# Shaping a minibinder against ArsR

The target is the regulatory protein ArsR from Burkholderiales, or possibly one domain of it.

Target sequence: MPSTSPSLPRPSSAAPPPLDPQALRQAAVQAVARLKVLANEDRLLLLCQLSQGEMCVSELEACLDIRQPTLSQQLGVLRRQGVVATRREGKNIHYRVADPALLEVLAVLYRLYCPKE

Starting minibinder, 92 residues: NNPTPAQRRRFNEAFEEFIGVLRFLAQVIQDMVRAGGSDIAELRDLLQTLQQLFRIVVRILVRKGYMNAQNVRDIRELRRLFREVQREIDAN

The predicted pose of the binder on its target:
Amino acid sequence: MPSTSPSLPRPSSAAPPPLDPQALRQAAVQAVARLKVLANEDRLLLLCQLSQGEMCVSELEACLDIRQPTLSQQLGVLRRQGVVATRREGKNIHYRVADPALLEVLAVLYRLYCPKE
Amino acid sequence: NNPTPAQRRRFNEAFEEFIGVLRFLAQVIQDMVRAGGSDIAELRDLLQTLQQLFRIVVRILVRKGYMNAQNVRDIRELRRLFREVQREIDAN
Repeated sequence: MPSTSPSLPRPSSAAPPPLDPQALRQAAVQAVARLKVLANEDRLLLLCQLSQGEMCVSELEACLDIRQPTLSQQLGVLRRQGVVATRREGKNIHYRVADPALLEVLAVLYRLYCPKE
Repeated sequence: NNPTPAQRRRFNEAFEEFIGVLRFLAQVIQDMVRAGGSDIAELRDLLQTLQQLFRIVVRILVRKGYMNAQNVRDIRELRRLFREVQREIDAN
């Protein structure tokens, strides 16, 4: 086979491929690092709410027990870290979760925070 | 308001799912400690992150009043795992 071929010429159908311990460890480290952003109750609640849709600061303040300046400070940190992104809509800036993997975790956590569904 | 049976069921399903994720990640950290070659300070920081998330989720459970026998068992088992992993980290 040419040296540019995929690393495995054909997978075995008789057994599952061995788990690569190095790859698993790297994925777990990255997963935990991503979860660090959630290791603060205010940030957890904020992100859980944003996981359900874009919101501006006034909407977040109305539905969360997080007040200024803490709310704006948390949003600023999350935006600088790339966890949330912004979009201008008229006079308001709307925030959304920008990390697809984090959205999956937040969907689970949202059910813990607000089990209305 | 008191949660409906459906709300309580959805909460318990999400709780079990999230606790399962924390348990899996703690077991991976434990495997990395046992394998050697990893930065122990980094592993300690990762475990602390999981512990902090766990405390937050348990606080939500207590605040909501959703505690049941399964939740208590899940909490005890994960705390035991965290202590075991912490002990192994401290031994390195």

The site on ArsR combines a mostly helical stretch from L24 to L44 with the helix and loop from V108 to E117. The binder meets it mainly through its first two helices. All structures and outcomes here are a model's predictions, untested by experiment.

Each design makes one replacement in the template, the best binder so far.

## T to Q at position 49

What does T to Q at position 49, in the binder's second helix, do? Computed binding goes down sharply. T49 rests against the target's V32 and K36, whereas with Q49 the model cannot place the binder reliably. The longer side chain may not fit where compact threonine does, and T49 stays.

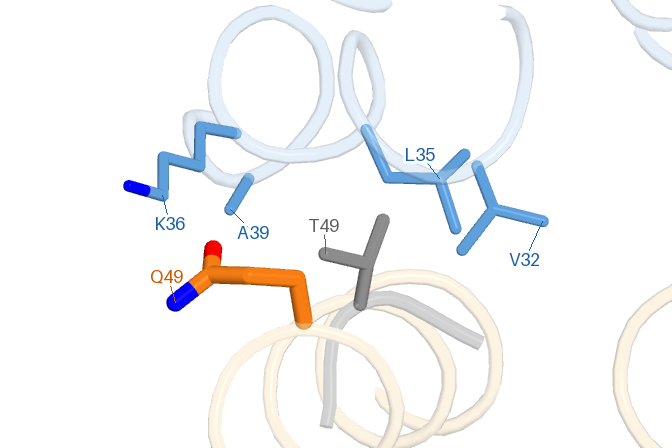
T to Q at position 49, with the old side chain gray, the new one orange, and target residues V32, L35, K36 and A39 blue. In every panel, a dashed line is a polar contact in that particular model; the text counts only contacts that most of the models share.

## A to R at position 14

How does A to R at position 14, in the first helix, fare? It performs about like the template in silico and is not kept. Both side chains lie against the target's R111 and L112, and contacts gained and lost elsewhere bring no net benefit.

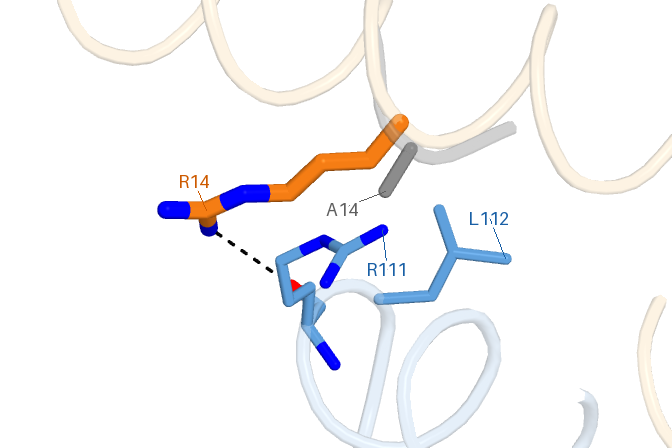
A to R at position 14 beside target R111 and L112, with the old binder laid onto the new pose.

## K to Q at position 64

Does K to Q at position 64, late in the second helix, matter? Predicted binding holds steady, so K64 remains. Lysine hydrogen-bonds to the backbone of target Y113. Glutamine keeps that bond, leans on Y113 and also bonds to the target's L112 backbone, without any evident advantage.

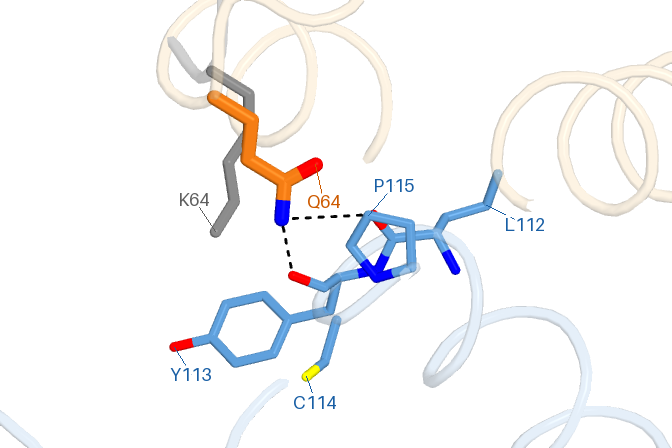
K to Q at position 64, near target L112, Y113, C114 and P115.

## I to H at position 60

What follows from I to H at position 60, in the second helix? The design is predicted to bind more tightly and becomes the template. I60 only grazes the target's L44 and L112, while H60 hydrogen-bonds to the L112 backbone and packs against Y113. A ring that can both pack and donate a hydrogen bond seems to suit this helix end, even though binder R59 loses its salt bridge and K64 its backbone bond.

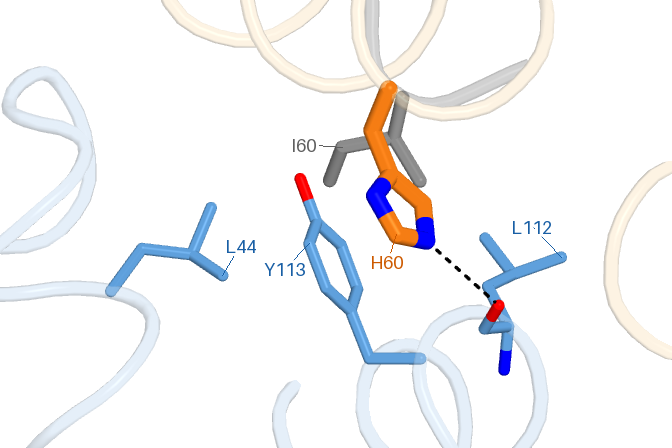
I to H at position 60, with target L44, L112 and Y113.

## R to M at position 63

How does R to M at position 63, in the second helix, compare? It underperforms in silico and is dropped. R63 forms a salt bridge with target E41, while methionine finds no lasting partner, and binder I56 also loses touch with E41. An exposed hydrophobic side chain may be part of the cost, so the lost bridge need not be the cause.

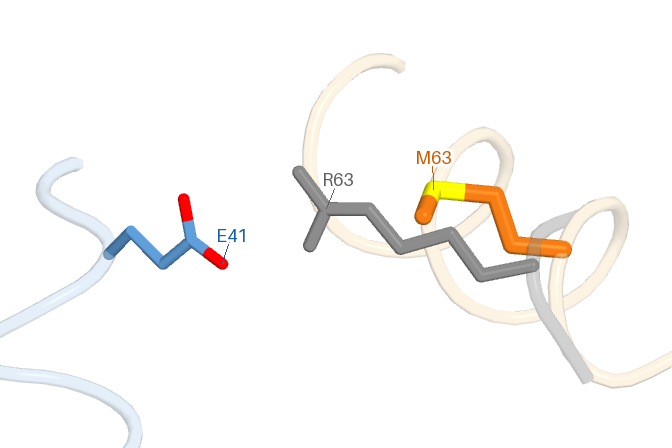
R to M at position 63, beside target E41.

## I to W at position 56

What happens with I to W at position 56, midway along the second helix? The replacement is expected to hurt badly, and I56 stays. Isoleucine nestles against the target's A39, N40 and E41; tryptophan leaves no dependable bound arrangement. Its large ring probably lacks room against this loop.

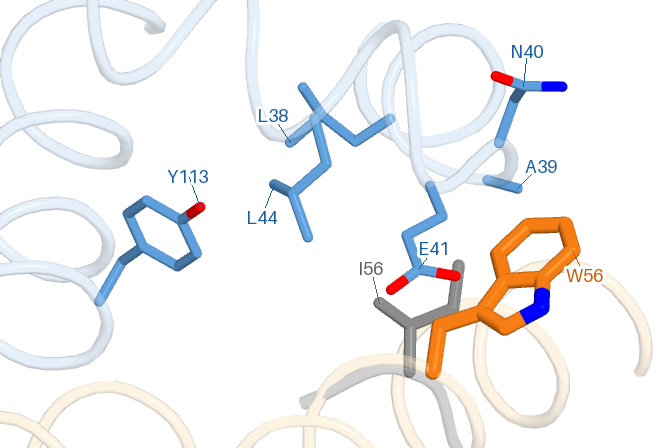
I to W at position 56, among target L38, A39, N40, E41, L44 and Y113.

## L to M at position 46

What comes of L to M at position 46, early in the second helix? Computed binding goes up greatly, making this the template. Both side chains touch the target's V29 and V32, so the contacts do not explain the gain. Flexible, unbranched methionine may simply fit the valines more closely.

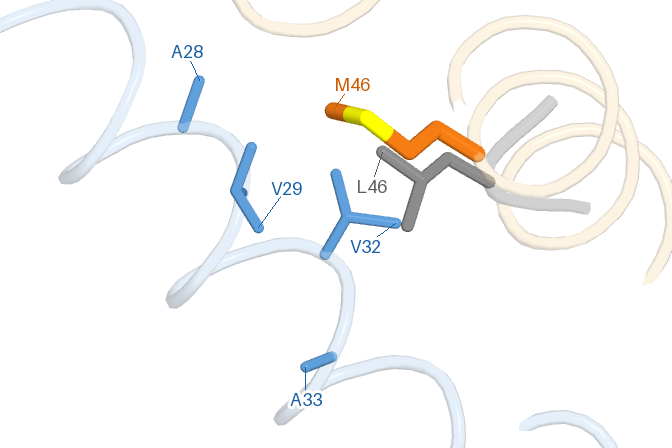
L to M at position 46, with target A28, V29, V32 and A33.

## P to L at position 3

Does P to L at position 3, in the binder's opening loop, matter? The design outperforms the template in silico and takes its place. Proline has no stable contact, but leucine reaches the target's P115 and K116, and binder F11 now meets P115 too. The added nonpolar packing plausibly helps hold the target's tail.

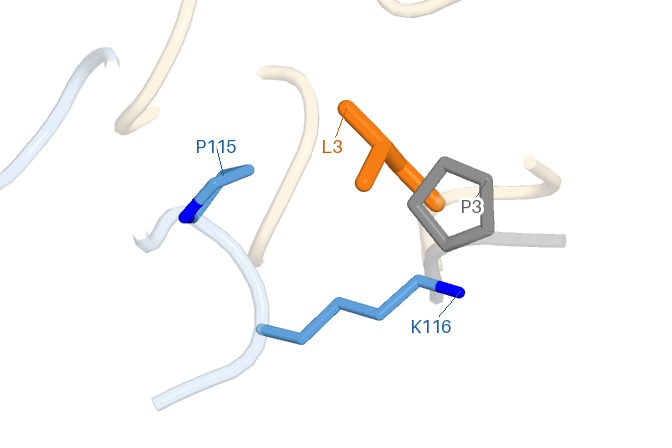
P to L at position 3, beside target P115 and K116.

## D to Y at position 45

How does D to Y at position 45, in the second helix, fare? Computed binding is about unchanged, and D45 remains. Its salt bridge with target K36 gives way to a hydrogen bond and packing with the same lysine, apparently an even trade.

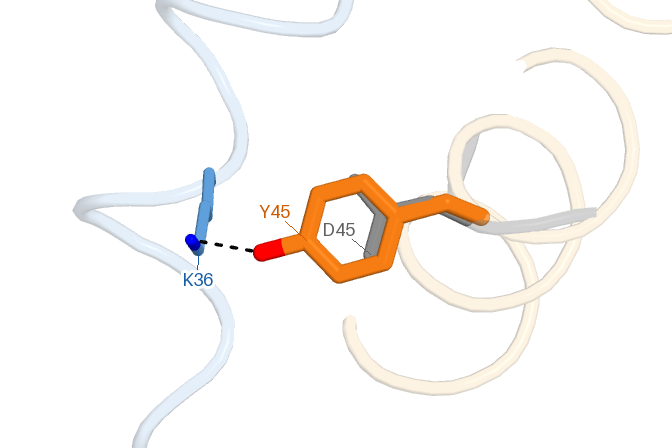
D to Y at position 45, next to target K36.

## E to D at position 16

What does E to D at position 16, in the first helix, do? It is expected to make little difference and is not adopted. Neither acidic side chain holds a contact with the target.

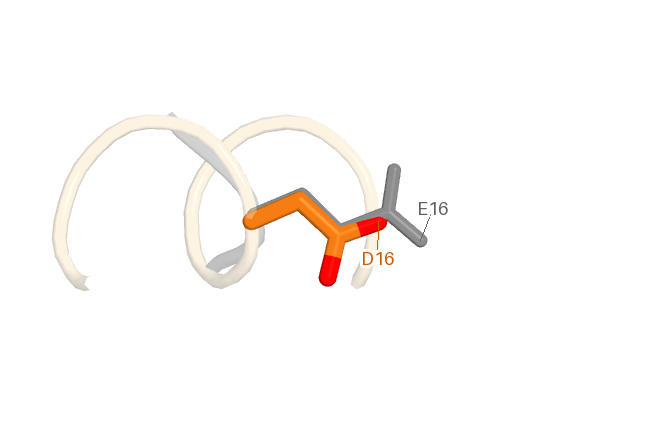
E to D at position 16, with no target residue close enough to draw.

## A to Y at position 14

What follows from A to Y at position 14, in the first helix? The design is predicted to bind about as tightly as the template, which keeps A14. Alanine here touches target L112, and tyrosine adds V108 and R111. As with arginine, extra bulk seems tolerated but unrewarded.

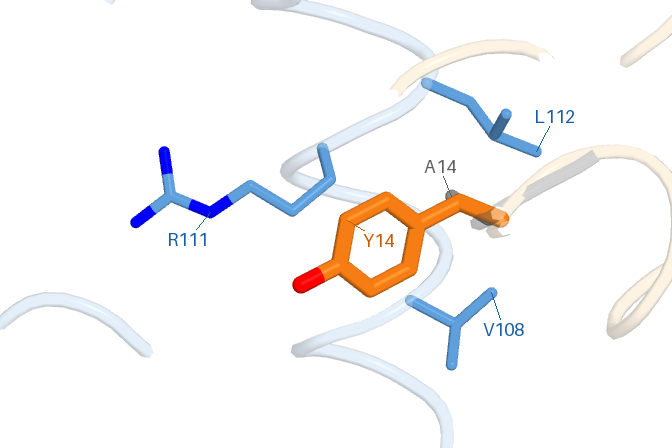
A to Y at position 14, with target V108, R111 and L112.

## Q to N at position 52

Does Q to N at position 52, in the second helix, change anything? Predicted binding hardly moves, and Q52 stays. Glutamine lies against target A39, which the shorter asparagine only brushes, suggesting that this contact contributes little.

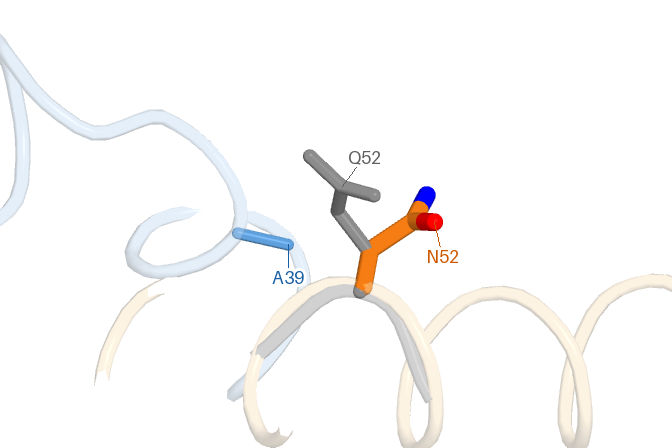
Q to N at position 52, near target A39.

## E to Q at position 17

How does E to Q at position 17, in the first helix, compare? It roughly ties in silico and is not carried forward. Both residues contact target V108. Glutamine adds a hydrogen bond to target R111, perhaps offset by removing a negative charge near that arginine.

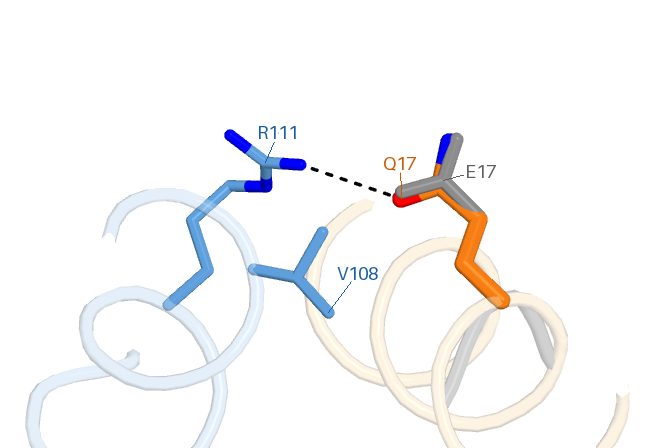
E to Q at position 17, beside target V108 and R111.

## V to K at position 57

What happens with V to K at position 57, in the second helix? The design is predicted to bind far more weakly, so V57 remains. Valine packs against target Y113; lysine instead meets L109 and L112 and hydrogen-bonds to the L109 backbone. That bond probably cannot repay the cost of burying a charge among leucines.

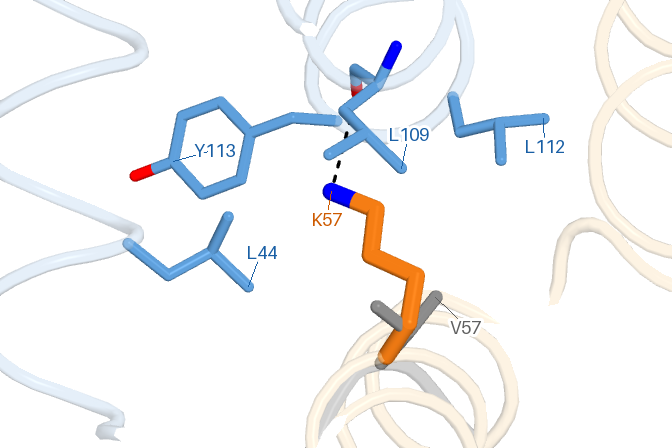
V to K at position 57, among target L44, L109, L112 and Y113.

## F to E at position 11

What comes of F to E at position 11, in the first helix? Computed binding goes down, and F11 is retained. Its ring covers the target's L112 and P115, whereas glutamate scarcely reaches L112, and binder L3, Q52 and V57 also lose contacts. This nonpolar patch appears poorly suited to a carboxylate.

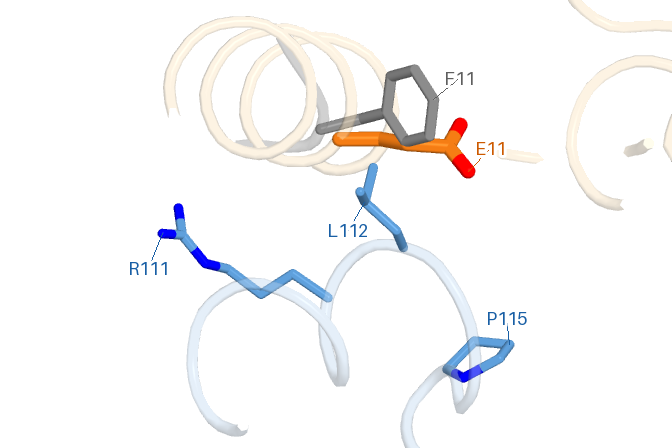
F to E at position 11, with target R111, L112 and P115.

## M to E at position 32

How does M to E at position 32, late in the first helix, fare? It is about level with the template in silico, so M32 stays. Glutamate preserves the packing against target R25 and adds a salt bridge, which may be too exposed to water to contribute much.

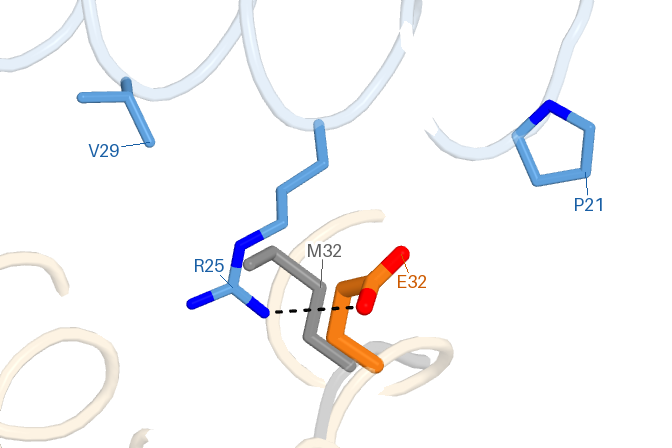
M to E at position 32, near target P21, R25 and V29.

## A to G at position 6

Does A to G at position 6, early in the first helix, matter? It is expected neither to help nor to hurt much, and is not kept. Neither residue steadily engages the target, and glycine's tendency to loosen helices has no evident cost here.

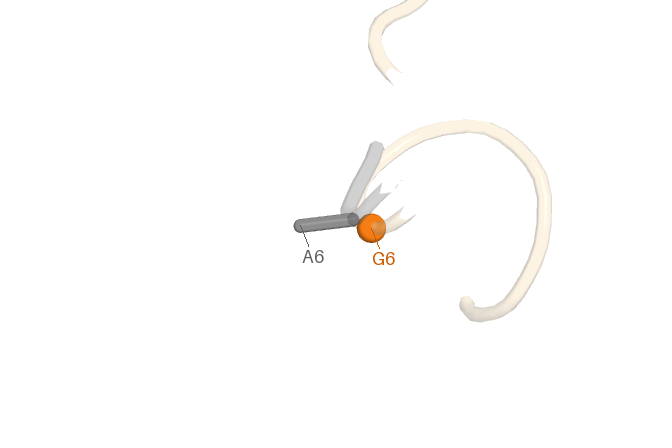
A to G at position 6, with no target residue near enough to show.

## R to N at position 63

What does R to N at position 63, in the second helix, do? Computed binding stays about the same, and the template keeps R63. Like methionine, asparagine gives up the salt bridge with target E41 and makes no lasting contact, so that loss alone cannot explain methionine's result. A polar residue may suit this position better, although the two replacements are made in different templates.

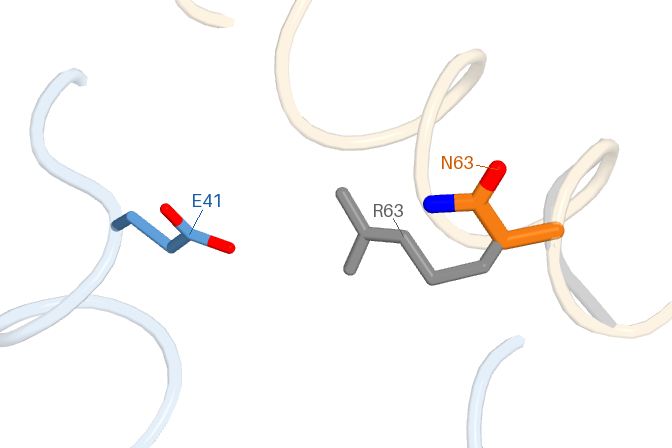
R to N at position 63, beside target E41.

## What ArsR wants from a binder

The best design combines I to H at position 60, L to M at position 46 and P to L at position 3. It is predicted to bind far more tightly than the start, with a confidently modelled interface.

Final sequence: NNLTPAQRRRFNEAFEEFIGVLRFLAQVIQDMVRAGGSDIAELRDMLQTLQQLFRIVVRHLVRKGYMNAQNVRDIRELRRLFREVQREIDAN

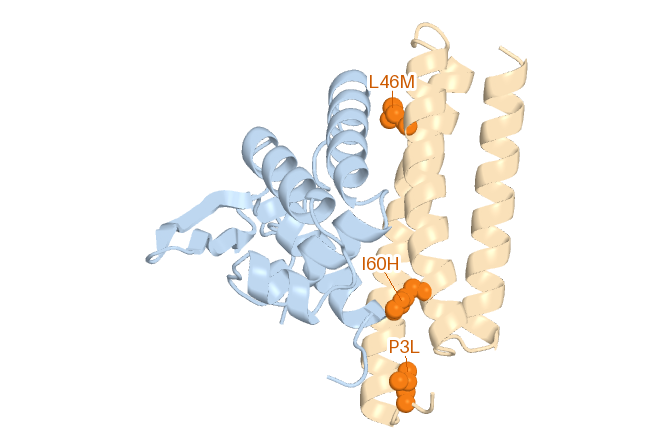
The final complex, with the target pale blue, the binder pale orange, and side chains that differ from the start as orange spheres.

The predictions favor well-fitted nonpolar packing on both parts of the site. On one side, methionine at binder position 46 lies against target V29 and V32. On the other, binder L3, F11 and V57 cover the target's L112, Y113, P115 and K116. Histidine is favored over isoleucine at binder position 60, where it still packs against target Y113 in the final model, though its backbone hydrogen bond does not persist.

The predictions also favor keeping compact T49 and I56 in the binder, facing the target from V32 to E41, and perhaps a polar residue at position 63. The replacements tried at binder positions 6, 14, 16, 17, 32, 45, 52 and 64 matter little, even when they add hydrogen bonds or a salt bridge. The changes to avoid, by the model's account, are larger side chains at 49 and 56, methionine at 63, and charge in place of the hydrophobic residues at 11 and 57.